# Nanobody edits against an NlpC/P60 domain-containing protein

The target is an NlpC/P60 domain-containing protein from a Deltaproteobacteria bacterium.

Target sequence: MSSIGCCLFYGCAPVQPLTAPSARTKPDAAFVDPADFHKIRALLYQQVEVWKGVPYRLGGLSKKGIDCSGFVYMTYLNQFNIRLPRSTYQQSQIGDHVFQHDLSAGDLVFFRIGYSTRHVGIYLENGLFAHASKSRGVMVSRLQDAYWSKRYWKAKRIKIDRL

Starting nanobody, numbered sequentially along the chain: QVQLQESGGGLVQAGGSLRLSCVASGRISDDDIFVWFRQAPGKERKFVAAIVKSFSLPAESVKGRFTISRDNAKNTVHLQMNSLKPEDTAVYYCHSFQRSTFERYWGKGTQVTVSS

Modelled complex:
Amino acid sequence: MSSIGCCLFYGCAPVQPLTAPSARTKPDAAFVDPADFHKIRALLYQQVEVWKGVPYRLGGLSKKGIDCSGFVYMTYLNQFNIRLPRSTYQQSQIGDHVFQHDLSAGDLVFFRIGYSTRHVGIYLENGLFAHASKSRGVMVSRLQDAYWSKRYWKAKRIKIDRL
Amino acid sequence: QVQLQESGGGLVQAGGSLRLSCVASGRISDDDIFVWFRQAPGKERKFVAAIVKSFSLPAESVKGRFTISRDNAKNTVHLQMNSLKPEDTAVYYCHSFQRSTFERYWGKGTQVTVSS
């Protein structure tokens, strides 16, 4: 039986201004300082350890239960002071496209779980991503595992200004 | 596997300081993540501070008062707690996540009691 996760949650998020403050005009496609990626990864691992094992709950946004887009939302809010859209669908619409082989810490990774069901996690390093799994709650999984590799959809990069 | 043993807890007056230690039974490295959690009676376990590589990451509620540090040569992680308040009273737990094995370990905890 396929688990239907947060992807069924259609955009009834609390009102927050999505003034994409980090979407600035190029022209300096300045690459992120490698030291910034190290700190981003450290903050993500801290978030993982704080939330590890919190059970999955569709629509959830607390330690009593959280869904996949909720974990992404709380992670970006807690660690980077960035308010993302609440739903997986909306999260899949923001940021810059990233090829799978170019993934860096913080990138959002999206999956097709069922015909209309989507899932989202946050890339860490070395093919690892953190997410709220419907069956196991907040955990780290591998993109190379057959289940996830077959369902991989796309990745998006959110500009992170906080260091 | 790895065993974590906390020490340094005790009774202290408000405004005082304590230094907690967490000794690991095996070698530790900068790739290992260490976290201090605390749990007051009847409350949920709460994050206090983490160290990931060279980054010391305290919770907002203790930022400026608590400092986590790591001494890999002695297989020890410390939590320096200054300006202690009665609300800091809790059992403090050392937690590790070893990224190479994905194994997680917990100490048994050490009691910190801050009297007013």
């Amino acid at each position: 039986m396929s688990s239907i996760g947060c992807c069924l949650f259609y955009g009834c998020a609390p009102v927050q201004p999505l003034t994409a403050p980090s979407a600035r005009t190029k022209p300096d496609a300045a690459f992120v300082d490698p030291a910034d990626f190290h700190k981003i990864r450290a903050l993500l691992y801290q978030q993982v350890e704080v939330w590890k094992g919190v059970p999955y709950r569709l629509g959830g946004l607390s330690k009593k239960g959280i869904d996949c887009s909720g974990f992404v939302y709380m992670t970006y809010l807690n660690q980077f002071n960035i308010r993302l859209p609440r739903s997986t669908y909306q999260q899949s619409q923001i940021g810059d496209h990233v090829f799978q082989h170019d993934l860096s810490a913080g990138d959002l990774v999206f999956f097709r779980i069922g015909y209309s069901t989507r899932h989202v996690g946050i890339y860490l390093e070395n093919g690892l991503f953190a997410h709220a799994s419907k069956s196991r709650g907040v955990m780290v999984s591998r993109l190379q595992d057959a289940y996830w590799s077959k369902r991989y959809w796309k990745a998006k990069r959110i500009k992170i200004d906080r260091l | 596997q790895v065993q974590l043993q906390e020490s340094g807890g005790g009774l202290v007056q408000a405004g005082g300081s304590l230094r907690l230690s967490c000794v690991a039974s095996g070698r530790i490295s900068d790739d290992d993540i260490f976290v201090w959690f605390r749990q007051a009676p009847g409350k949920e376990r709460k994050f206090v501070a983490a160290i990931v590589k060279s980054f010391s990451l305290p919770a907002e509620s203790v930022k400026g008062r608590f400092t986590i540090s790591r001494d890999n040569a002695k297989n020890t992680v410390h939590l320096q707690m200054n300006s202690l308040k009665p609300e800091d009273t809790a059992v403090y737990y050392c937690h590790s996540f070893q990224r190479s094995t994905f194994e997680r370990y917990w100490g048994k905890g050490t009691q910190v009691t801050v009297s007013s």

All structures and binding outcomes here are computed predictions, and none comes from an experiment.

## F97V

F97V, in the binder's CDR3, scores far below the starting design. The F97 ring lies against Y45 and E49 on a target helix, and with valine the model finds no dependable placement for the nanobody. Valine is hydrophobic too, but much shorter, so it probably cannot cover the same surface. The starting sequence remains the working design.

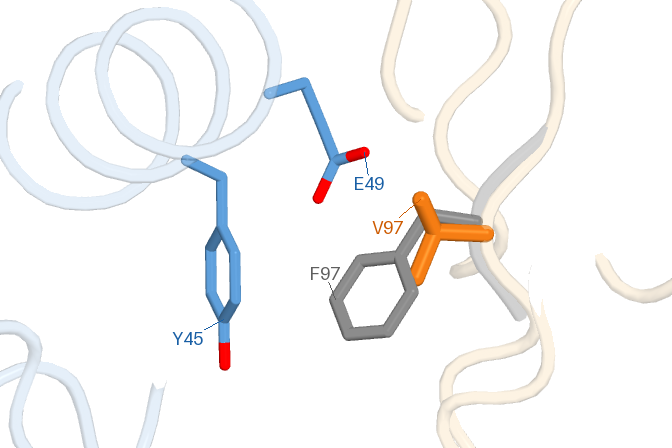
F97V laid onto the earlier pose near target Y45 and E49, with the old side chain gray, the new one orange and target residues blue. Here and below, any dashes link polar atoms that lie close in one sampled model; the discussion ignores those that don't recur across predictions.

## F55M

With F55M in CDR2, the nanobody is much less likely to bind, by the model. Binder F55 rests on H38, K39 and A42, further along the same target helix, while the mutant has no reliable pose. Methionine keeps the greasy character but replaces a rigid ring with a flexible chain, which may sit less well here. The edit is dropped.

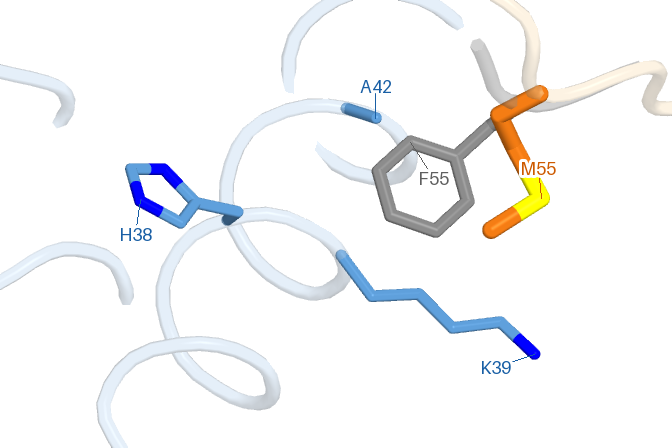
F55M overlaid on the earlier pose, beside target H38, K39 and A42.

## I33N/F97H/R99E

The I33N/F97H/R99E mutant scores well below the working design. Binder I33 in CDR1 and F97 and R99 in CDR3 all touch target Y45, and R99 also forms a salt bridge with target E125 while lying close to the positive R41. The edits make the surroundings of Y45 more polar and put an acid opposite E125. No convincing complex emerges, and although either effect could be responsible, the edits cannot be separated. None is kept.

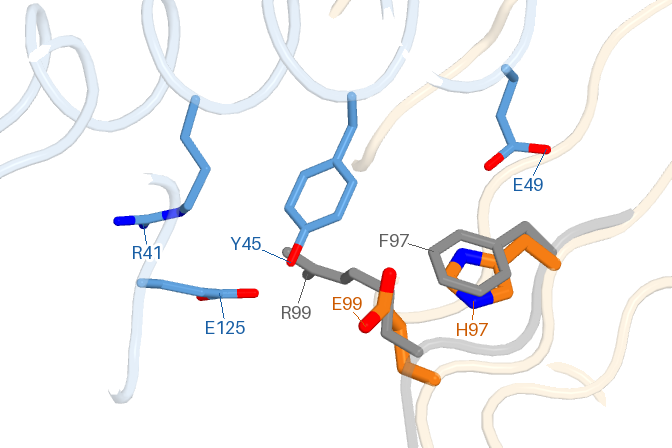
F97H and R99E placed on the earlier pose, with target R41, Y45, E49 and E125.

## L57I

L57I, in CDR2, scores above the working design. Isoleucine touches the same target residues as leucine does: A42, L43 and Q46. The contacts therefore do not explain the gain, though moving the branch nearer the backbone may give a better fit against the helix. I57 joins the working design.

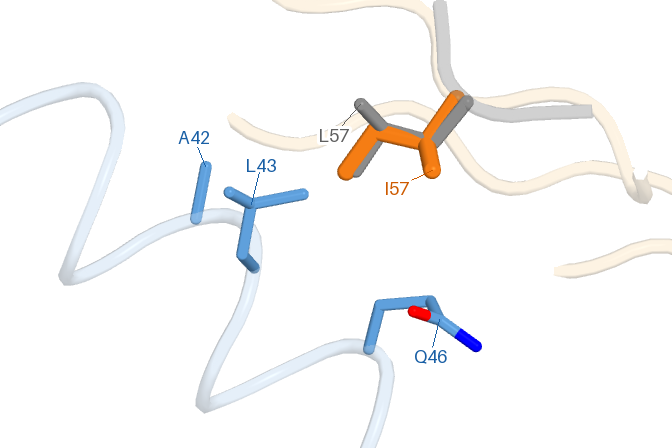
L57I next to target A42, L43 and Q46.

## R99Y

By the model, R99Y makes binding far less likely. Binder R99 leans on target Y45 and pairs with E125, and the tyrosine mutant cannot be placed with confidence. An aromatic ring could in principle stack on Y45, but it has no positive charge to offer E125. Loss of that salt bridge is a plausible cause, and R99 stays.

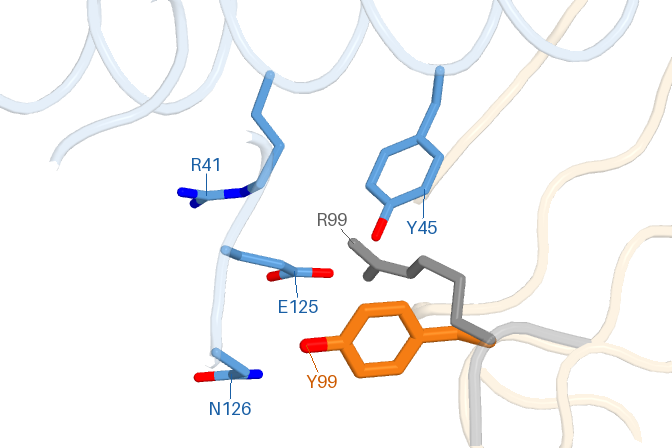
R99Y on the earlier pose, among target R41, Y45, E125 and N126.

## V52K

The CDR2 edit V52K scores far below the working design. Binder V52 makes a compact hydrophobic contact with target A42, whereas the lysine mutant settles into no clear binding mode. A long, charged side chain probably fits poorly against this small nonpolar patch. Valine is retained.

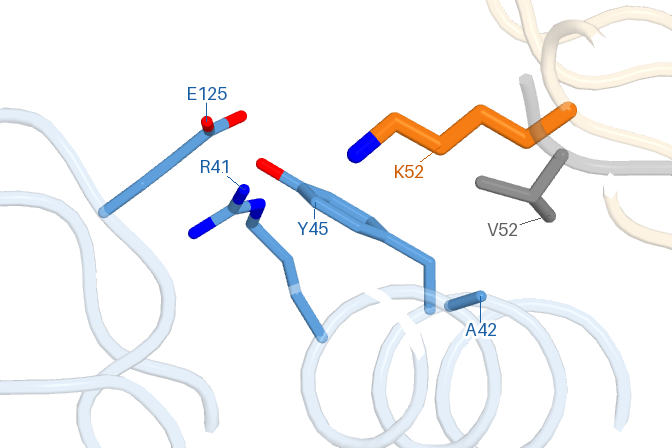
V52K superimposed on the earlier pose, with target R41, A42, Y45 and E125.

## F55I/F97L/F102Y

F55I/F97L/F102Y leaves the nanobody much less likely to bind in the model. Two edits remove rings from the target helix, where binder F55 meets H38, K39 and A42 and binder F97 meets Y45 and E49. The third adds a hydroxyl to CDR3 residue F102, which sits on the hydrophobic strand residues L128 and V140 of the target.

The predicted pose is unreliable. Losing the ring at position 97 would echo F97V, but this mutant does not isolate it. All three edits are discarded.

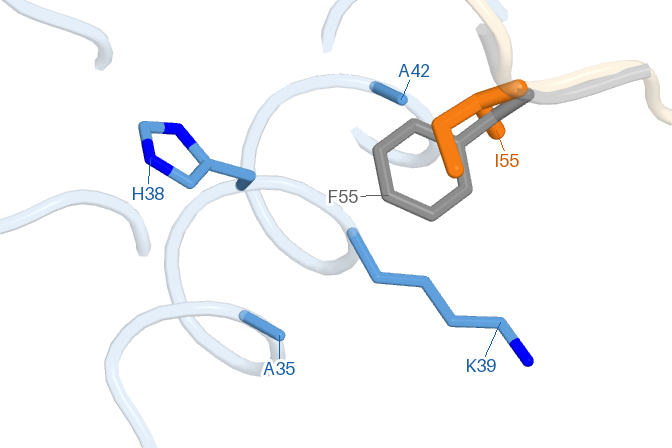
F55I laid onto the earlier pose, near target A35, H38, K39 and A42.

## F55I/F97Y/R104L

Combining F55I/F97Y/R104L gives a score far below that of the working design. Position 55 again loses its ring, while position 97 keeps one and gains a hydroxyl. Binder R104, in CDR3, forms a salt bridge with target E49 and lies close to the positive target K52.

Leucine would relieve that like-charge approach but also give up the salt bridge. With no trustworthy pose and three simultaneous edits, the cause remains open. The working design is unchanged.

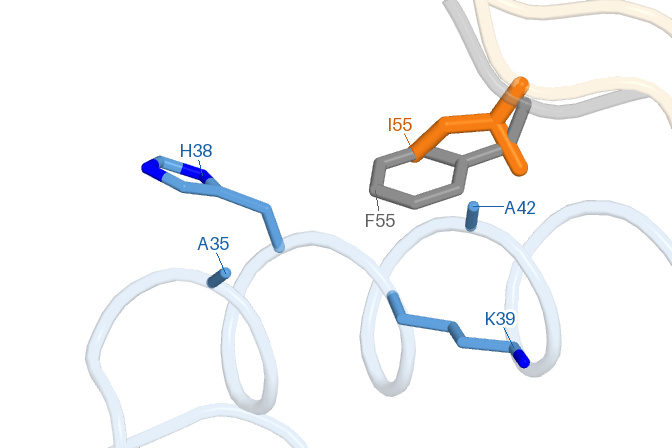
F55I from this mutant, set on the earlier pose with target A35, H38, K39 and A42.

## A50S/R99F/F102W

The model rates A50S/R99F/F102W as far less likely to bind. Binder A50, in CDR2, touches target Q46 and becomes more polar. R99F removes the charge that pairs with target E125, and F102W brings a bulkier ring to target L128 and V140. The nanobody no longer docks convincingly. The result agrees with R99Y, although either of the other edits could contribute, and none is carried forward.

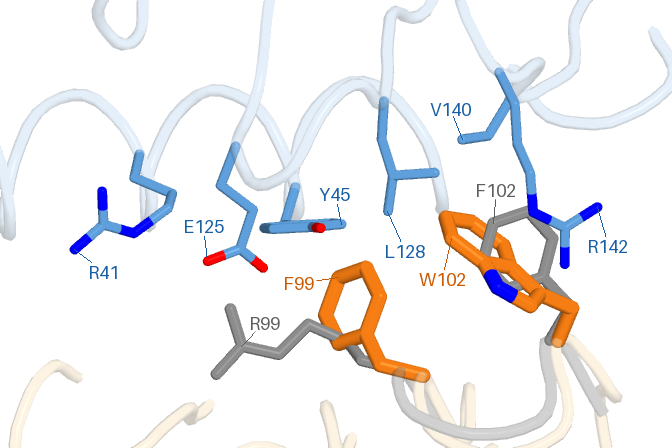
F102W and R99F overlaid on the earlier pose, with target R41, Y45, E125, L128, V140 and R142.

## F102M

F102M scores above the working design. Where phenylalanine touches both L128 and V140 of the target, methionine keeps only the V140 contact, so the gain does not come from reaching more residues. A slimmer, flexible side chain may adapt better to this strand surface. M102 enters the working design alongside I57.

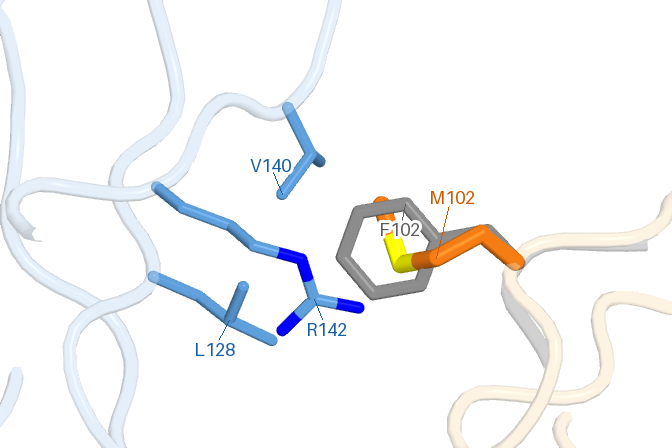
F102M beside target L128, V140 and R142.

## F97R/M102L/R104L

Next to the working design, F97R/M102L/R104L scores much lower. It replaces the binder's ring on target Y45 and E49 with a charged chain, puts a branched residue in place of the methionine on target V140, and removes the R104 salt bridge to E49. An arginine at position 97 might in principle pair with E49 instead, but the model gives no credible complex. No single edit can be blamed, and all are set aside.

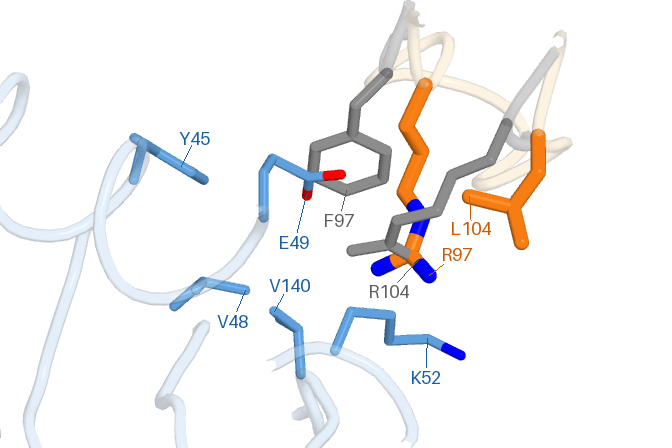
F97R and R104L placed on the earlier pose, with target Y45, V48, E49, K52 and V140.

## K53R

K53R, in CDR2, scores about level with the working design. Binder K53 has no consistent contact with the target, whereas arginine forms a salt bridge with E125 and also comes near the positive R41. The attraction and repulsion may roughly cancel, a reminder that a new salt bridge need not improve predicted binding. The working design keeps K53 at this point.

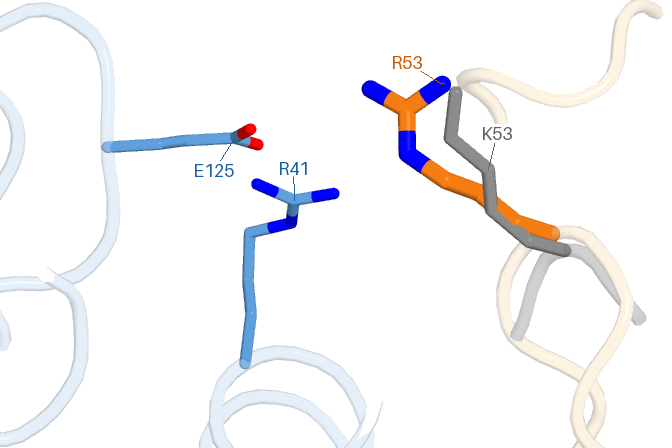
K53R with target R41 and E125.

## K53R/F55I/S100D

The K53R/F55I/S100D mutant is more likely to bind than the working design, by the model. Binder R53 again pairs with target E125 close to R41. I55 keeps the contact with target A42 but gives up those F55 makes with H38 and K39. In CDR3, S100 has no steady partner, and D100 only grazes target R142, though their charges are complementary. Elsewhere, binder V52 gains a contact with target Y45, and M102 gains one with R142.

K53R alone makes little difference, so the gain seems to need F55I, S100D or some combination of the edits. The result also shows that position 55 can do without a ring in this setting, so the outcome of F55M may reflect side-chain shape or its neighbors. All three edits pass into the working design.

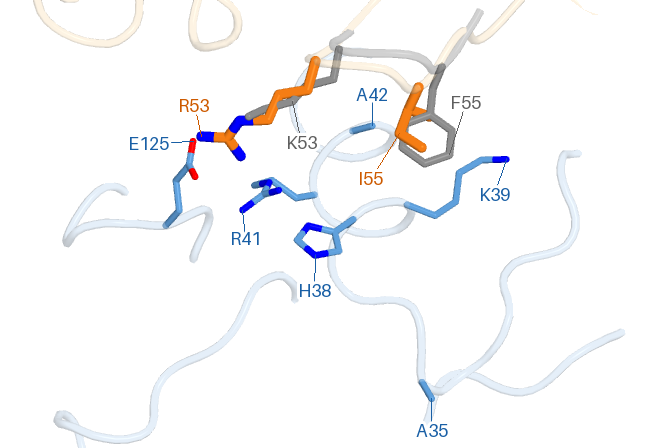
F55I and K53R with target A35, H38, K39, R41, A42 and E125.

## R99S

R99S drops the score far below the working design's. Binder R99 now lies along target Y45, E125 and L128 while keeping its salt bridge to E125. Serine is too short to cover that surface and carries no charge, and the mutant's placement is uncertain. Together with R99Y, this suggests that the position needs both reach and positive charge, even with R53 available to pair with E125. R99 is kept.

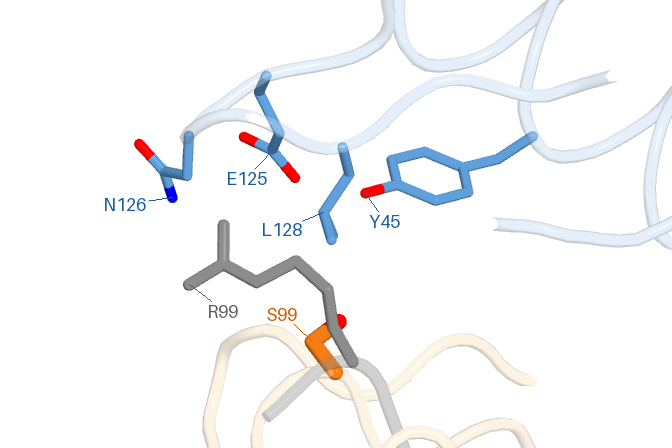
R99S superimposed on the earlier pose, near target Y45, E125, N126 and L128.

## M102F

Restoring the original residue with M102F makes the nanobody much less likely to bind, according to the model. M102 rests on target V140 and R142, but the mutant adopts a different pose in which F102 has no lasting target contact. Phenylalanine does sit on the target in the starting design, so the size of this loss probably depends on the edits made since. The direction agrees with F102M, and methionine stays.

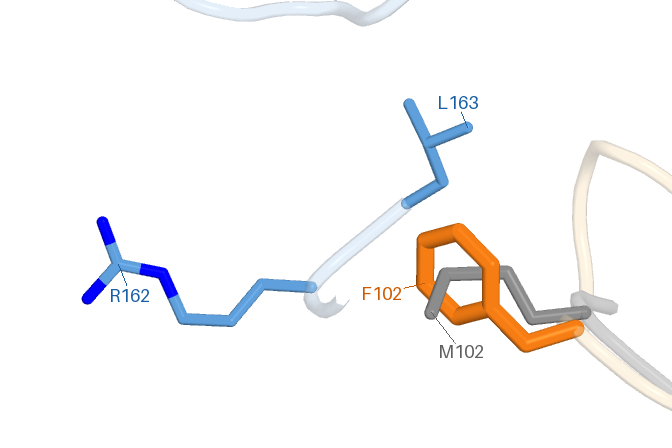
M102F with the earlier binder laid onto the mutant's pose, showing target R162 and L163.

## The resulting design

The best design overall carries K53R/F55I/L57I/S100D/F102M. It scores far above the starting nanobody, and its interface is predicted with confidence.

Sequence: QVQLQESGGGLVQAGGSLRLSCVASGRISDDDIFVWFRQAPGKERKFVAAIVRSISIPAESVKGRFTISRDNAKNTVHLQMNSLKPEDTAVYYCHSFQRDTMERYWGKGTQVTVSS

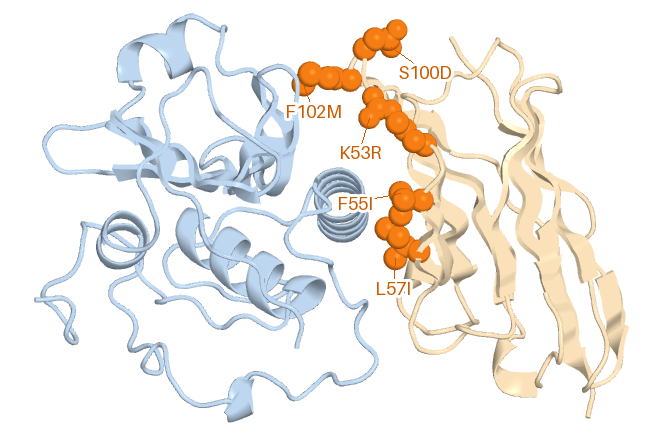
The whole complex, with the target pale blue, the binder pale orange and the side chains that differ from the start as orange spheres.

## What the predictions favor

The predictions favor a mostly hydrophobic face against the target helix around A42, Y45, Q46, E49 and V50. Binder F97 covers Y45 and E49 and reaches V140, and every mutant that replaces it scores far lower, though only valine is tested alone. Compact, branched side chains suit the area around target A42: valine at binder position 52 and isoleucine at 57, with isoleucine also accepted at 55 alongside R53 and D100. Binder I33, V35, F37, F47 and A50 complete this face.

Two target acids call for polar partners. E125 pairs with binder R99, which is well supported by single edits, and with R53, which adds little by itself. E49 takes a hydrogen bond from binder H95 and a salt bridge from R104, neither of which is tested in isolation. Over target V140 and R142, the model prefers a flexible methionine to phenylalanine at binder position 102.

The predictions argue against shrinking F97, removing the charge of R99, placing lysine at binder position 52 or methionine at 55, and returning a ring to 102. Added positive charge also needs care, since target R41 and K52 lie close to the two acids and may offset a new salt bridge.